The binder covered a patch on a serine/threonine protein phosphatase from Actinomycetota, made up of a short strand, the loop that follows it and the face of a neighbouring helix. This surface offered exposed backbone, charged side chains, and histidine and proline rings to rest against. All structures and binding outcomes described here came from computation, with none measured.

Target sequence: MPKPAHYAVGDGLLAGAYPGTPEAVVALERDDVTVLVDLTHPSDPLPGYGQWLHGARRVAHPIPDMGTPTAGHVMRILDDIDEARANGGTAYVHCLGGVGRTGTVVGCWLMRHGLDRDDPIARIAELRAGIAGGRPSPETPGQVALVRGWKRNW

Starting binder, a 74-residue minibinder: SRERLEALLEELAEVYPEAAEAVRRVFEEARREGGGPEEAARRALEEAERYFDPDSSYARSVLADIFEAYEELN

Co-folded model of the target and the binder:
Amino acid sequence: MPKPAHYAVGDGLLAGAYPGTPEAVVALERDDVTVLVDLTHPSDPLPGYGQWLHGARRVAHPIPDMGTPTAGHVMRILDDIDEARANGGTAYVHCLGGVGRTGTVVGCWLMRHGLDRDDPIARIAELRAGIAGGRPSPETPGQVALVRGWKRNW
Amino acid sequence: SRERLEALLEELAEVYPEAAEAVRRVFEEARREGGGPEEAARRALEEAERYFDPDSSYARSVLADIFEAYEELN
Repeated sequence: MPKPAHYAVGDGLLAGAYPGTPEAVVALERDDVTVLVDLTHPSDPLPGYGQWLHGARRVAHPIPDMGTPTAGHVMRILDDIDEARANGGTAYVHCLGGVGRTGTVVGCWLMRHGLDRDDPIARIAELRAGIAGGRPSPETPGQVALVRGWKRNW
Repeated sequence: SRERLEALLEELAEVYPEAAEAVRRVFEEARREGGGPEEAARRALEEAERYFDPDSSYARSVLADIFEAYEELN
């Protein structure tokens, strides 16, 4: 598959796994991704993908694997996502697997915009229904608690 | 305010502790030497950049708020 495992979250936001090949990056840029929001942490031993970007840019917001970011950090991440959308582009938010850290950010984004349909965790499961392997997203109780406590417009 | 500056430094330290320590050190040096706040912020950014990814939007946005708070105090 040329793209990483991914899903559409809403207008101007995609989410998924680390784009570990040149073909994955090309495919994302073809889907109008203009900003890649990279949640991986230096302790994730991953090769860079910056050399494969042509028009899109990478913005880093490292979160330790299995970690729960602060509300302030997530607000800054959501602002970068929404800035890309306001500029007519699409943000792609990712970590390694697109599950824990990515699900945390996605859930908070849904809550910010009133798109959670009463339960952001259930909504993420719906959005991810086409991804094989059916893992819970986010992964940890702390991540889930942060998402469920998120407020409109935060 | 001093409280806001401290909170922002703690926010930076949660992801980049060495960057936050470098900023604190530069600000303390500037206070002792009587240096202007804009020069202190420039030096602080220069030192902190050794410790974070050039693409880190997190670091740059928190540092911008730190420098604003510092300049308001000094």

The binder's fourth helix and the loop before it lay along the target's Arg58 to His61 and reached across to its Arg76 and Asp80. The end of the binder's first helix sat against the target's Pro62. Each step made one swap in the template, meaning the best design so far.

The first step, D55M, replaced a binder loop aspartate that lay against the target's Arg58, formed a salt bridge with it, and shared a backbone hydrogen bond with Ala60. Predicted affinity was far lower. No reliable bound arrangement emerged, probably because methionine could not supply the negative charge that paired with the arginine.

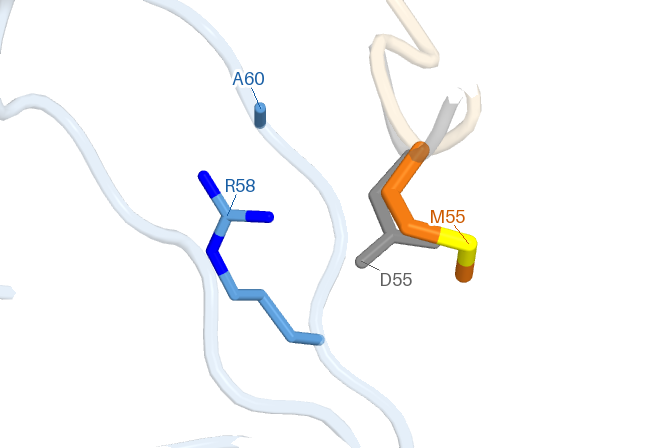
D55M near the target's Arg58 and Ala60, with the old side chain gray, the new one orange and target residues blue. Here and below, any dashes link polar atoms that lie close in one sampled model; some don't hold up in repeat predictions, and the text doesn't count them.

Next door, P54E changed a loop proline that had no consistent contact with the target. The variant scored far below the template and could not be placed with confidence. Proline restricts the backbone, so it may have held the loop in shape for the aspartates on either side.

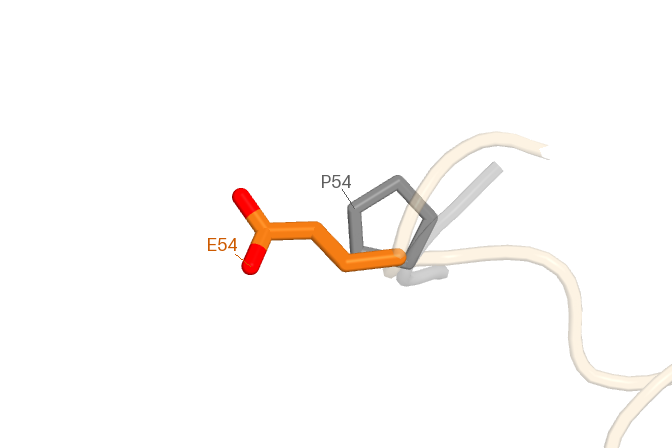
P54E, with no target residue near enough to be drawn.

V62L enlarged a valine in the binder's fourth helix that rested on the target's Arg76. The result was a poorer predicted binder. Leucine still met the arginine, but the binder's Glu11 lost its salt bridge to it. A side chain branching farther from the backbone may have nudged Arg76 out of position.

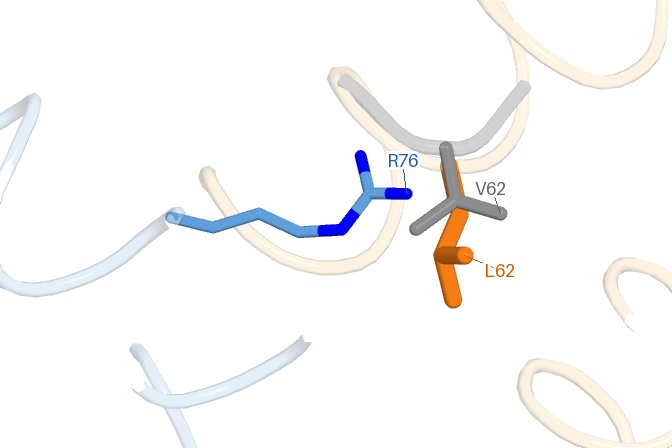
V62L beside the target's Arg76.

In the first helix, V15L altered the valine that sat against the target's Pro62. Predicted affinity fell. Leucine only grazed the target's His41, Pro62 and His73, suggesting that its extra reach had traded a snug fit for glancing contacts.

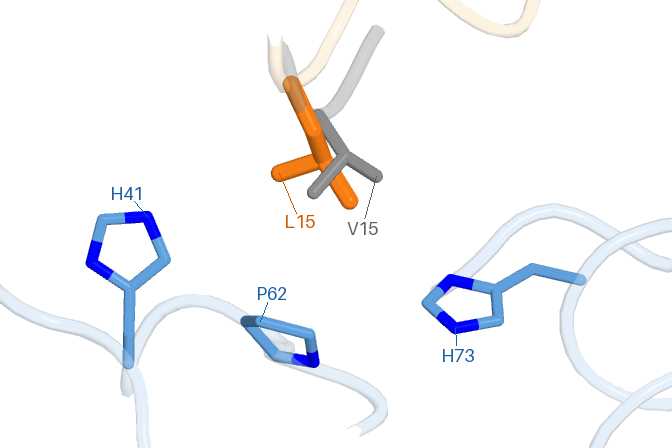
V15L among the target's His41, Pro62 and His73.

Y58Q replaced a fourth-helix tyrosine that leaned on the target's His61, His73 and Arg76 and made a backbone hydrogen bond with Ala60. This was a much poorer predicted binder. Glutamine kept the backbone bond and both histidines but missed Arg76, and the binder's Asp55 stopped packing against the target's Arg58. The broad aromatic ring had probably filled this space as a slim polar chain could not.

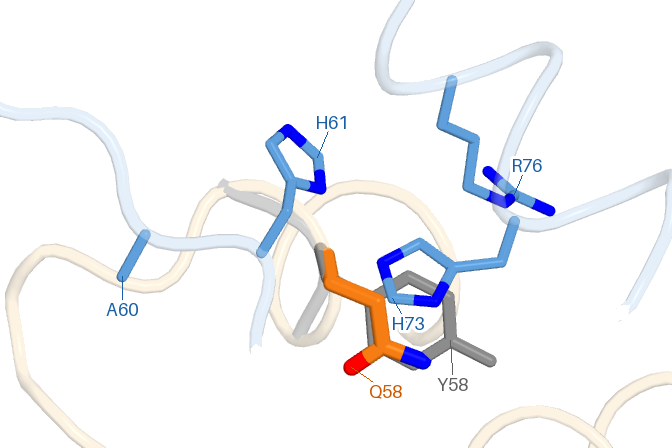
Y58Q with the target's Ala60, His61, His73 and Arg76.

D55H returned to the binder aspartate that engaged the target's Arg58 and Ala60. It scored far below the template. Histidine retained the backbone bond to Ala60 but lost both the salt bridge and the packing with Arg58, so the backbone bond alone seemed insufficient.

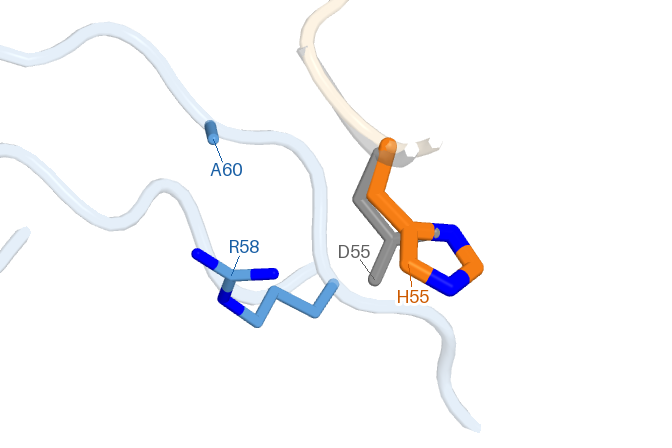
D55H beside the target's Arg58 and Ala60.

E14N shortened and neutralized a first-helix glutamate that just brushed the target's Thr70. Predicted affinity was lower. Asparagine touched Thr70 just as lightly, but farther away the binder's Asp55, Ser57 and Tyr58 lost contacts with the target's Arg58, His61 and Ala60, respectively. Asparagine suits helices poorly, which may have shifted the binder, though the local contacts did not explain the loss.

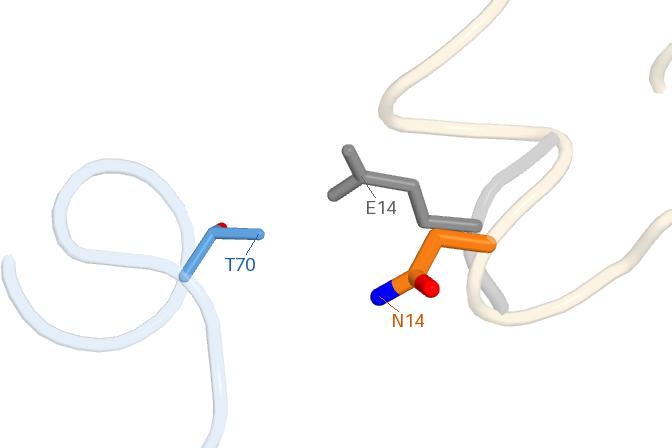
E14N near the target's Thr70.

D53E added one methylene to the binder's other loop aspartate, also a salt-bridge partner of the target's Arg58. The variant scored below the template. Glutamate kept the bridge and even added packing against the target's Ala60, so the contacts gave no clear reason. The longer, more flexible chain may have supported the loop less well.

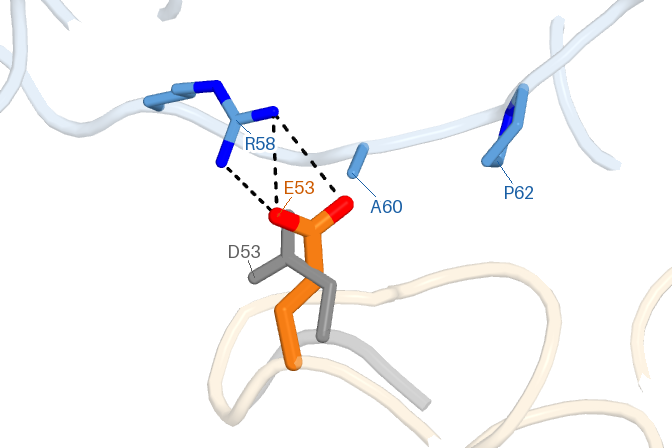
D53E with the target's Arg58, Ala60 and Pro62.

S57N changed a serine near the start of the fourth helix that nestled against the target's Val59 and His61, hydrogen-bonded to Asp80 and made a backbone bond with Ala60. Predicted affinity dropped sharply. Asparagine kept all of these except the His61 contact, while the binder's Asp55 no longer packed on the target's Arg58. The site was probably too tight for the larger amide.

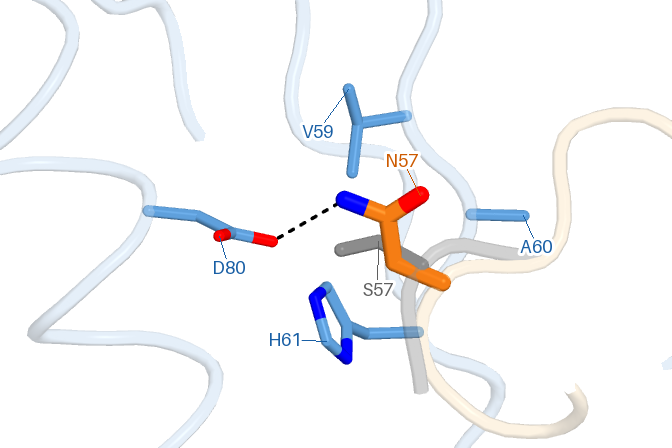
S57N among the target's Val59, Ala60, His61 and Asp80.

E14R reversed the charge of the binder glutamate that skimmed the target's Thr70. Predicted affinity was higher, and this design became the template. Arginine packed against Thr70, and the binder's Glu11 exchanged its salt bridge with the target's Arg76 for a hydrogen bond to Thr70. The long side chain may have helped both by reaching the threonine and by steering nearby Glu11 toward it.

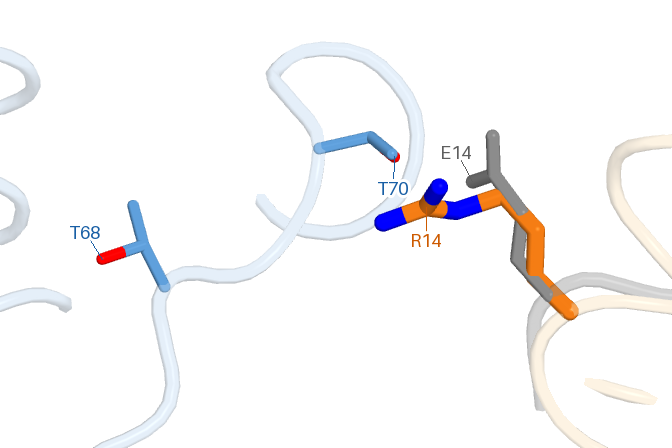
E14R near the target's Thr68 and Thr70.

R14V then put a short, branched residue in place of that arginine lying on the target's Thr70. It was a poorer predicted binder than the new template. Valine made no lasting contact, and the binder's Glu11 left Thr70 and returned to Arg76. The reversal supported the idea that Arg14 organized this edge of the interface.

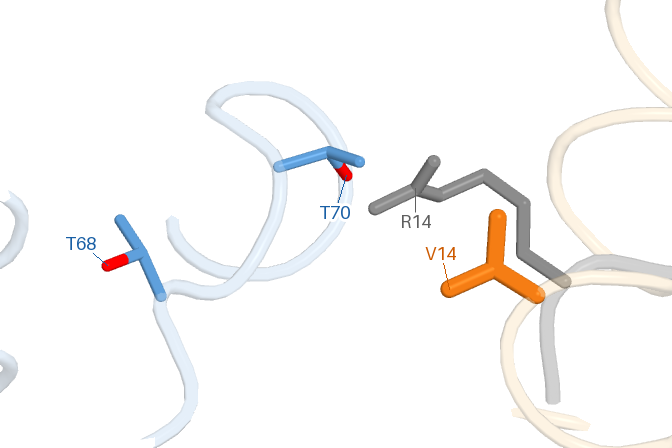
R14V near the target's Thr68 and Thr70.

D55P placed a rigid ring where the binder's aspartate met the target's Arg58 and Ala60. The design scored far below the template, and no dependable complex was predicted. Like methionine and histidine, proline lacked the negative charge, the likeliest common cause, and it may also have bent the loop.

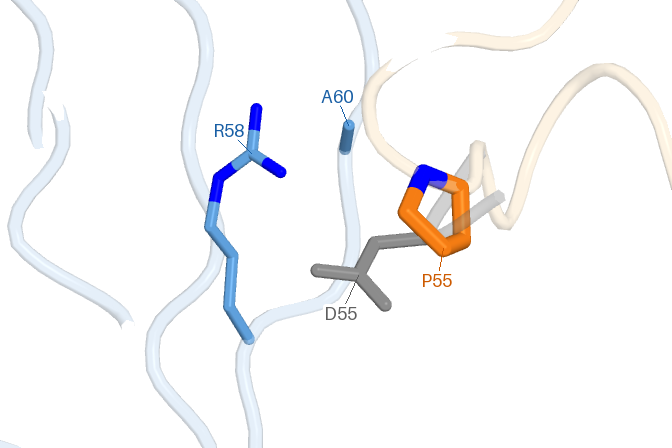
D55P superimposed on the template's pose, with the target's Arg58 and Ala60.

V15Y introduced an aromatic ring at the binder valine resting on the target's Pro62. Predicted affinity was much lower. Tyrosine lay against the target's Pro64 instead, and the binder's Glu11 switched from Thr70 back to Arg76. Together with the leucine result, this suggested little room for anything larger than valine.

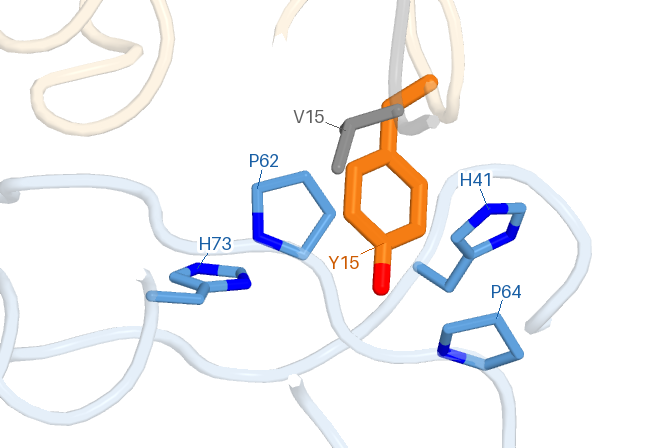
V15Y with the target's His41, Pro62, Pro64 and His73.

L8Q made a polar residue of a first-helix leucine that had only faint contact with the target's Arg76. The variant was a far poorer predicted binder, with no trustworthy placement on the target. So light a contact hardly explained this, and the leucine more likely helped hold the binder's own helices together.

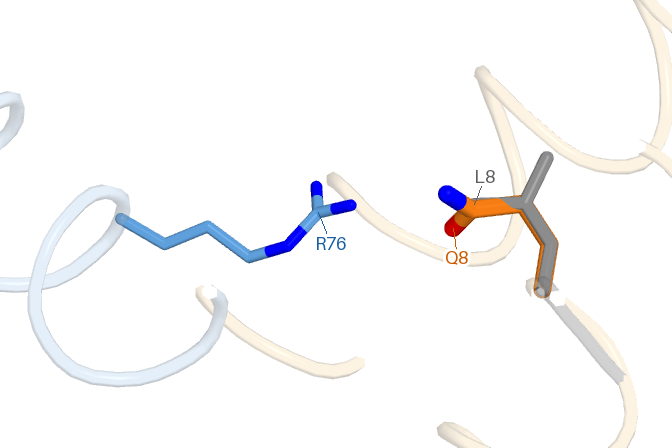
L8Q superimposed on the template's pose, with the target's Arg76.

V62I added a carbon to the binder valine that lay against the target's Arg76. It scored above the template and took its place, carrying Arg14 forward. Isoleucine rested on the same arginine, so no new partner accounted for the gain. Unlike leucine, it keeps valine's branch next to the backbone, and may have added nonpolar surface while preserving the fit.

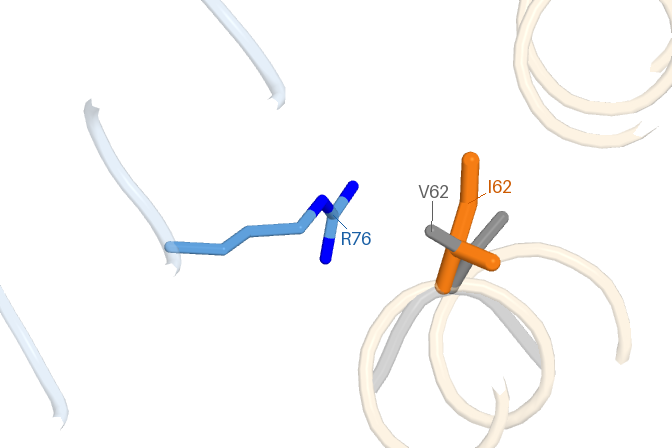
V62I beside the target's Arg76.

Y16H put a smaller, more polar ring at the binder loop tyrosine that leaned on the target's Pro62. Predicted affinity fell steeply. Histidine held no stable contact, the binder's Glu11 moved from the target's Thr70 to His73 and Arg76, and the binder's Asp55 and Ser57 lost their packing with the target's Arg58 and Val59. Aromatic rings stack well on proline, and the tyrosine had probably steadied the whole binding orientation.

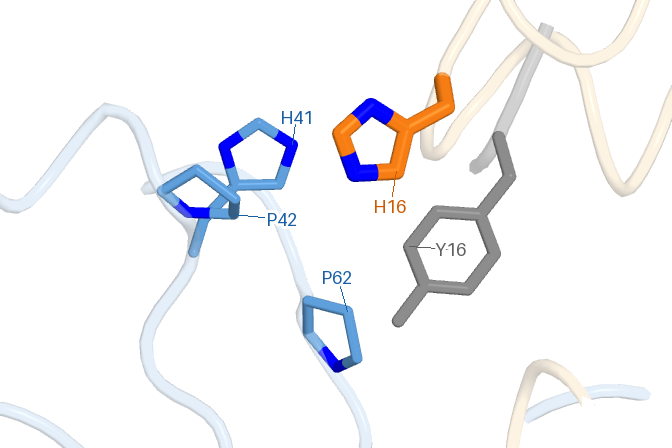
Y16H with the target's His41, Pro42 and Pro62.

D65G removed the side chain of a fourth-helix aspartate that formed a salt bridge with the target's Arg76. The variant scored far below the template, and its position on the target was uncertain. Glycine both erased the charge and probably loosened the helix, and this swap could not separate the two effects.

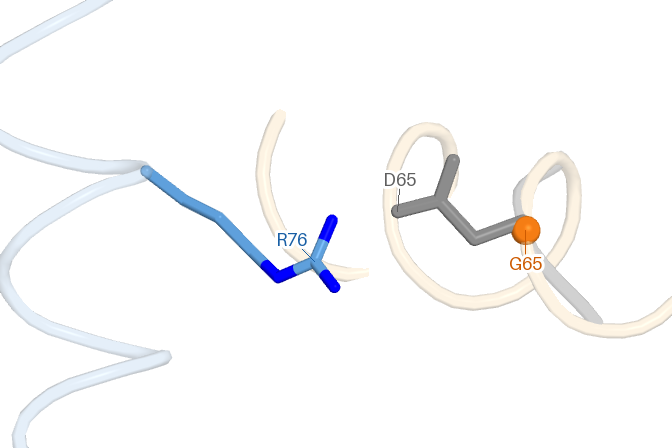
D65G superimposed on the template's pose, with the target's Arg76.

The best design therefore carried E14R and V62I, and it was a better predicted binder than the start, with a confidently modelled interface. In that model the binder's Glu11 both hydrogen-bonded to and packed against the target's Thr70, while Arg14 was not among the steady contacts, so its benefit may have been partly indirect.

Final binder: SRERLEALLEELARVYPEAAEAVRRVFEEARREGGGPEEAARRALEEAERYFDPDSSYARSILADIFEAYEELN

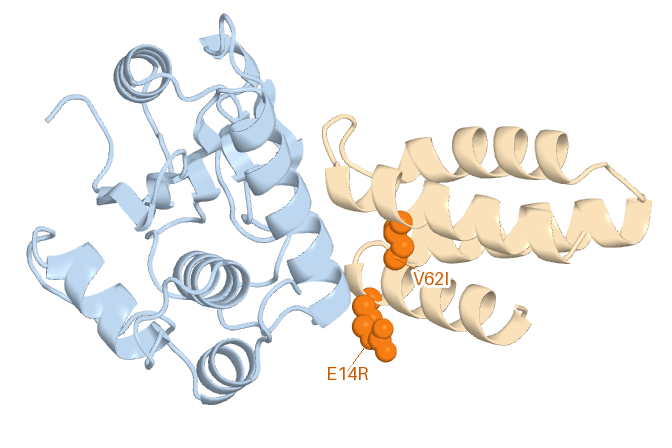
The whole final complex, with the target pale blue, the binder pale orange and the side chains that differ from the start as orange spheres.

For this target, the predictions favored acidic partners for its two arginines: the binder's Asp53 and Asp55 at Arg58, and Asp65 at Arg76. They favored a small serine at binder position 57, fitting against the target's strand while bonding to Asp80, and a tyrosine at 58 spanning the target's His61, His73 and Arg76. The target's Arg76 was also held by the binder's Ser61, which was never varied, and was best covered by isoleucine at 62. The target's Pro62 suited a compact valine at binder position 15 and a tyrosine at 16, while near its Thr70 the preferred arrangement was arginine at 14 alongside Glu11.

The predictions argued against removing the binder's negative charges at 55 and 65, enlarging positions 15, 53 or 57, using leucine at 62, shortening 14, or replacing either interface tyrosine with a smaller polar residue. They also favored keeping the binder's Leu8 and Pro54, which had little or no contact with the target but probably maintained the shape that met it.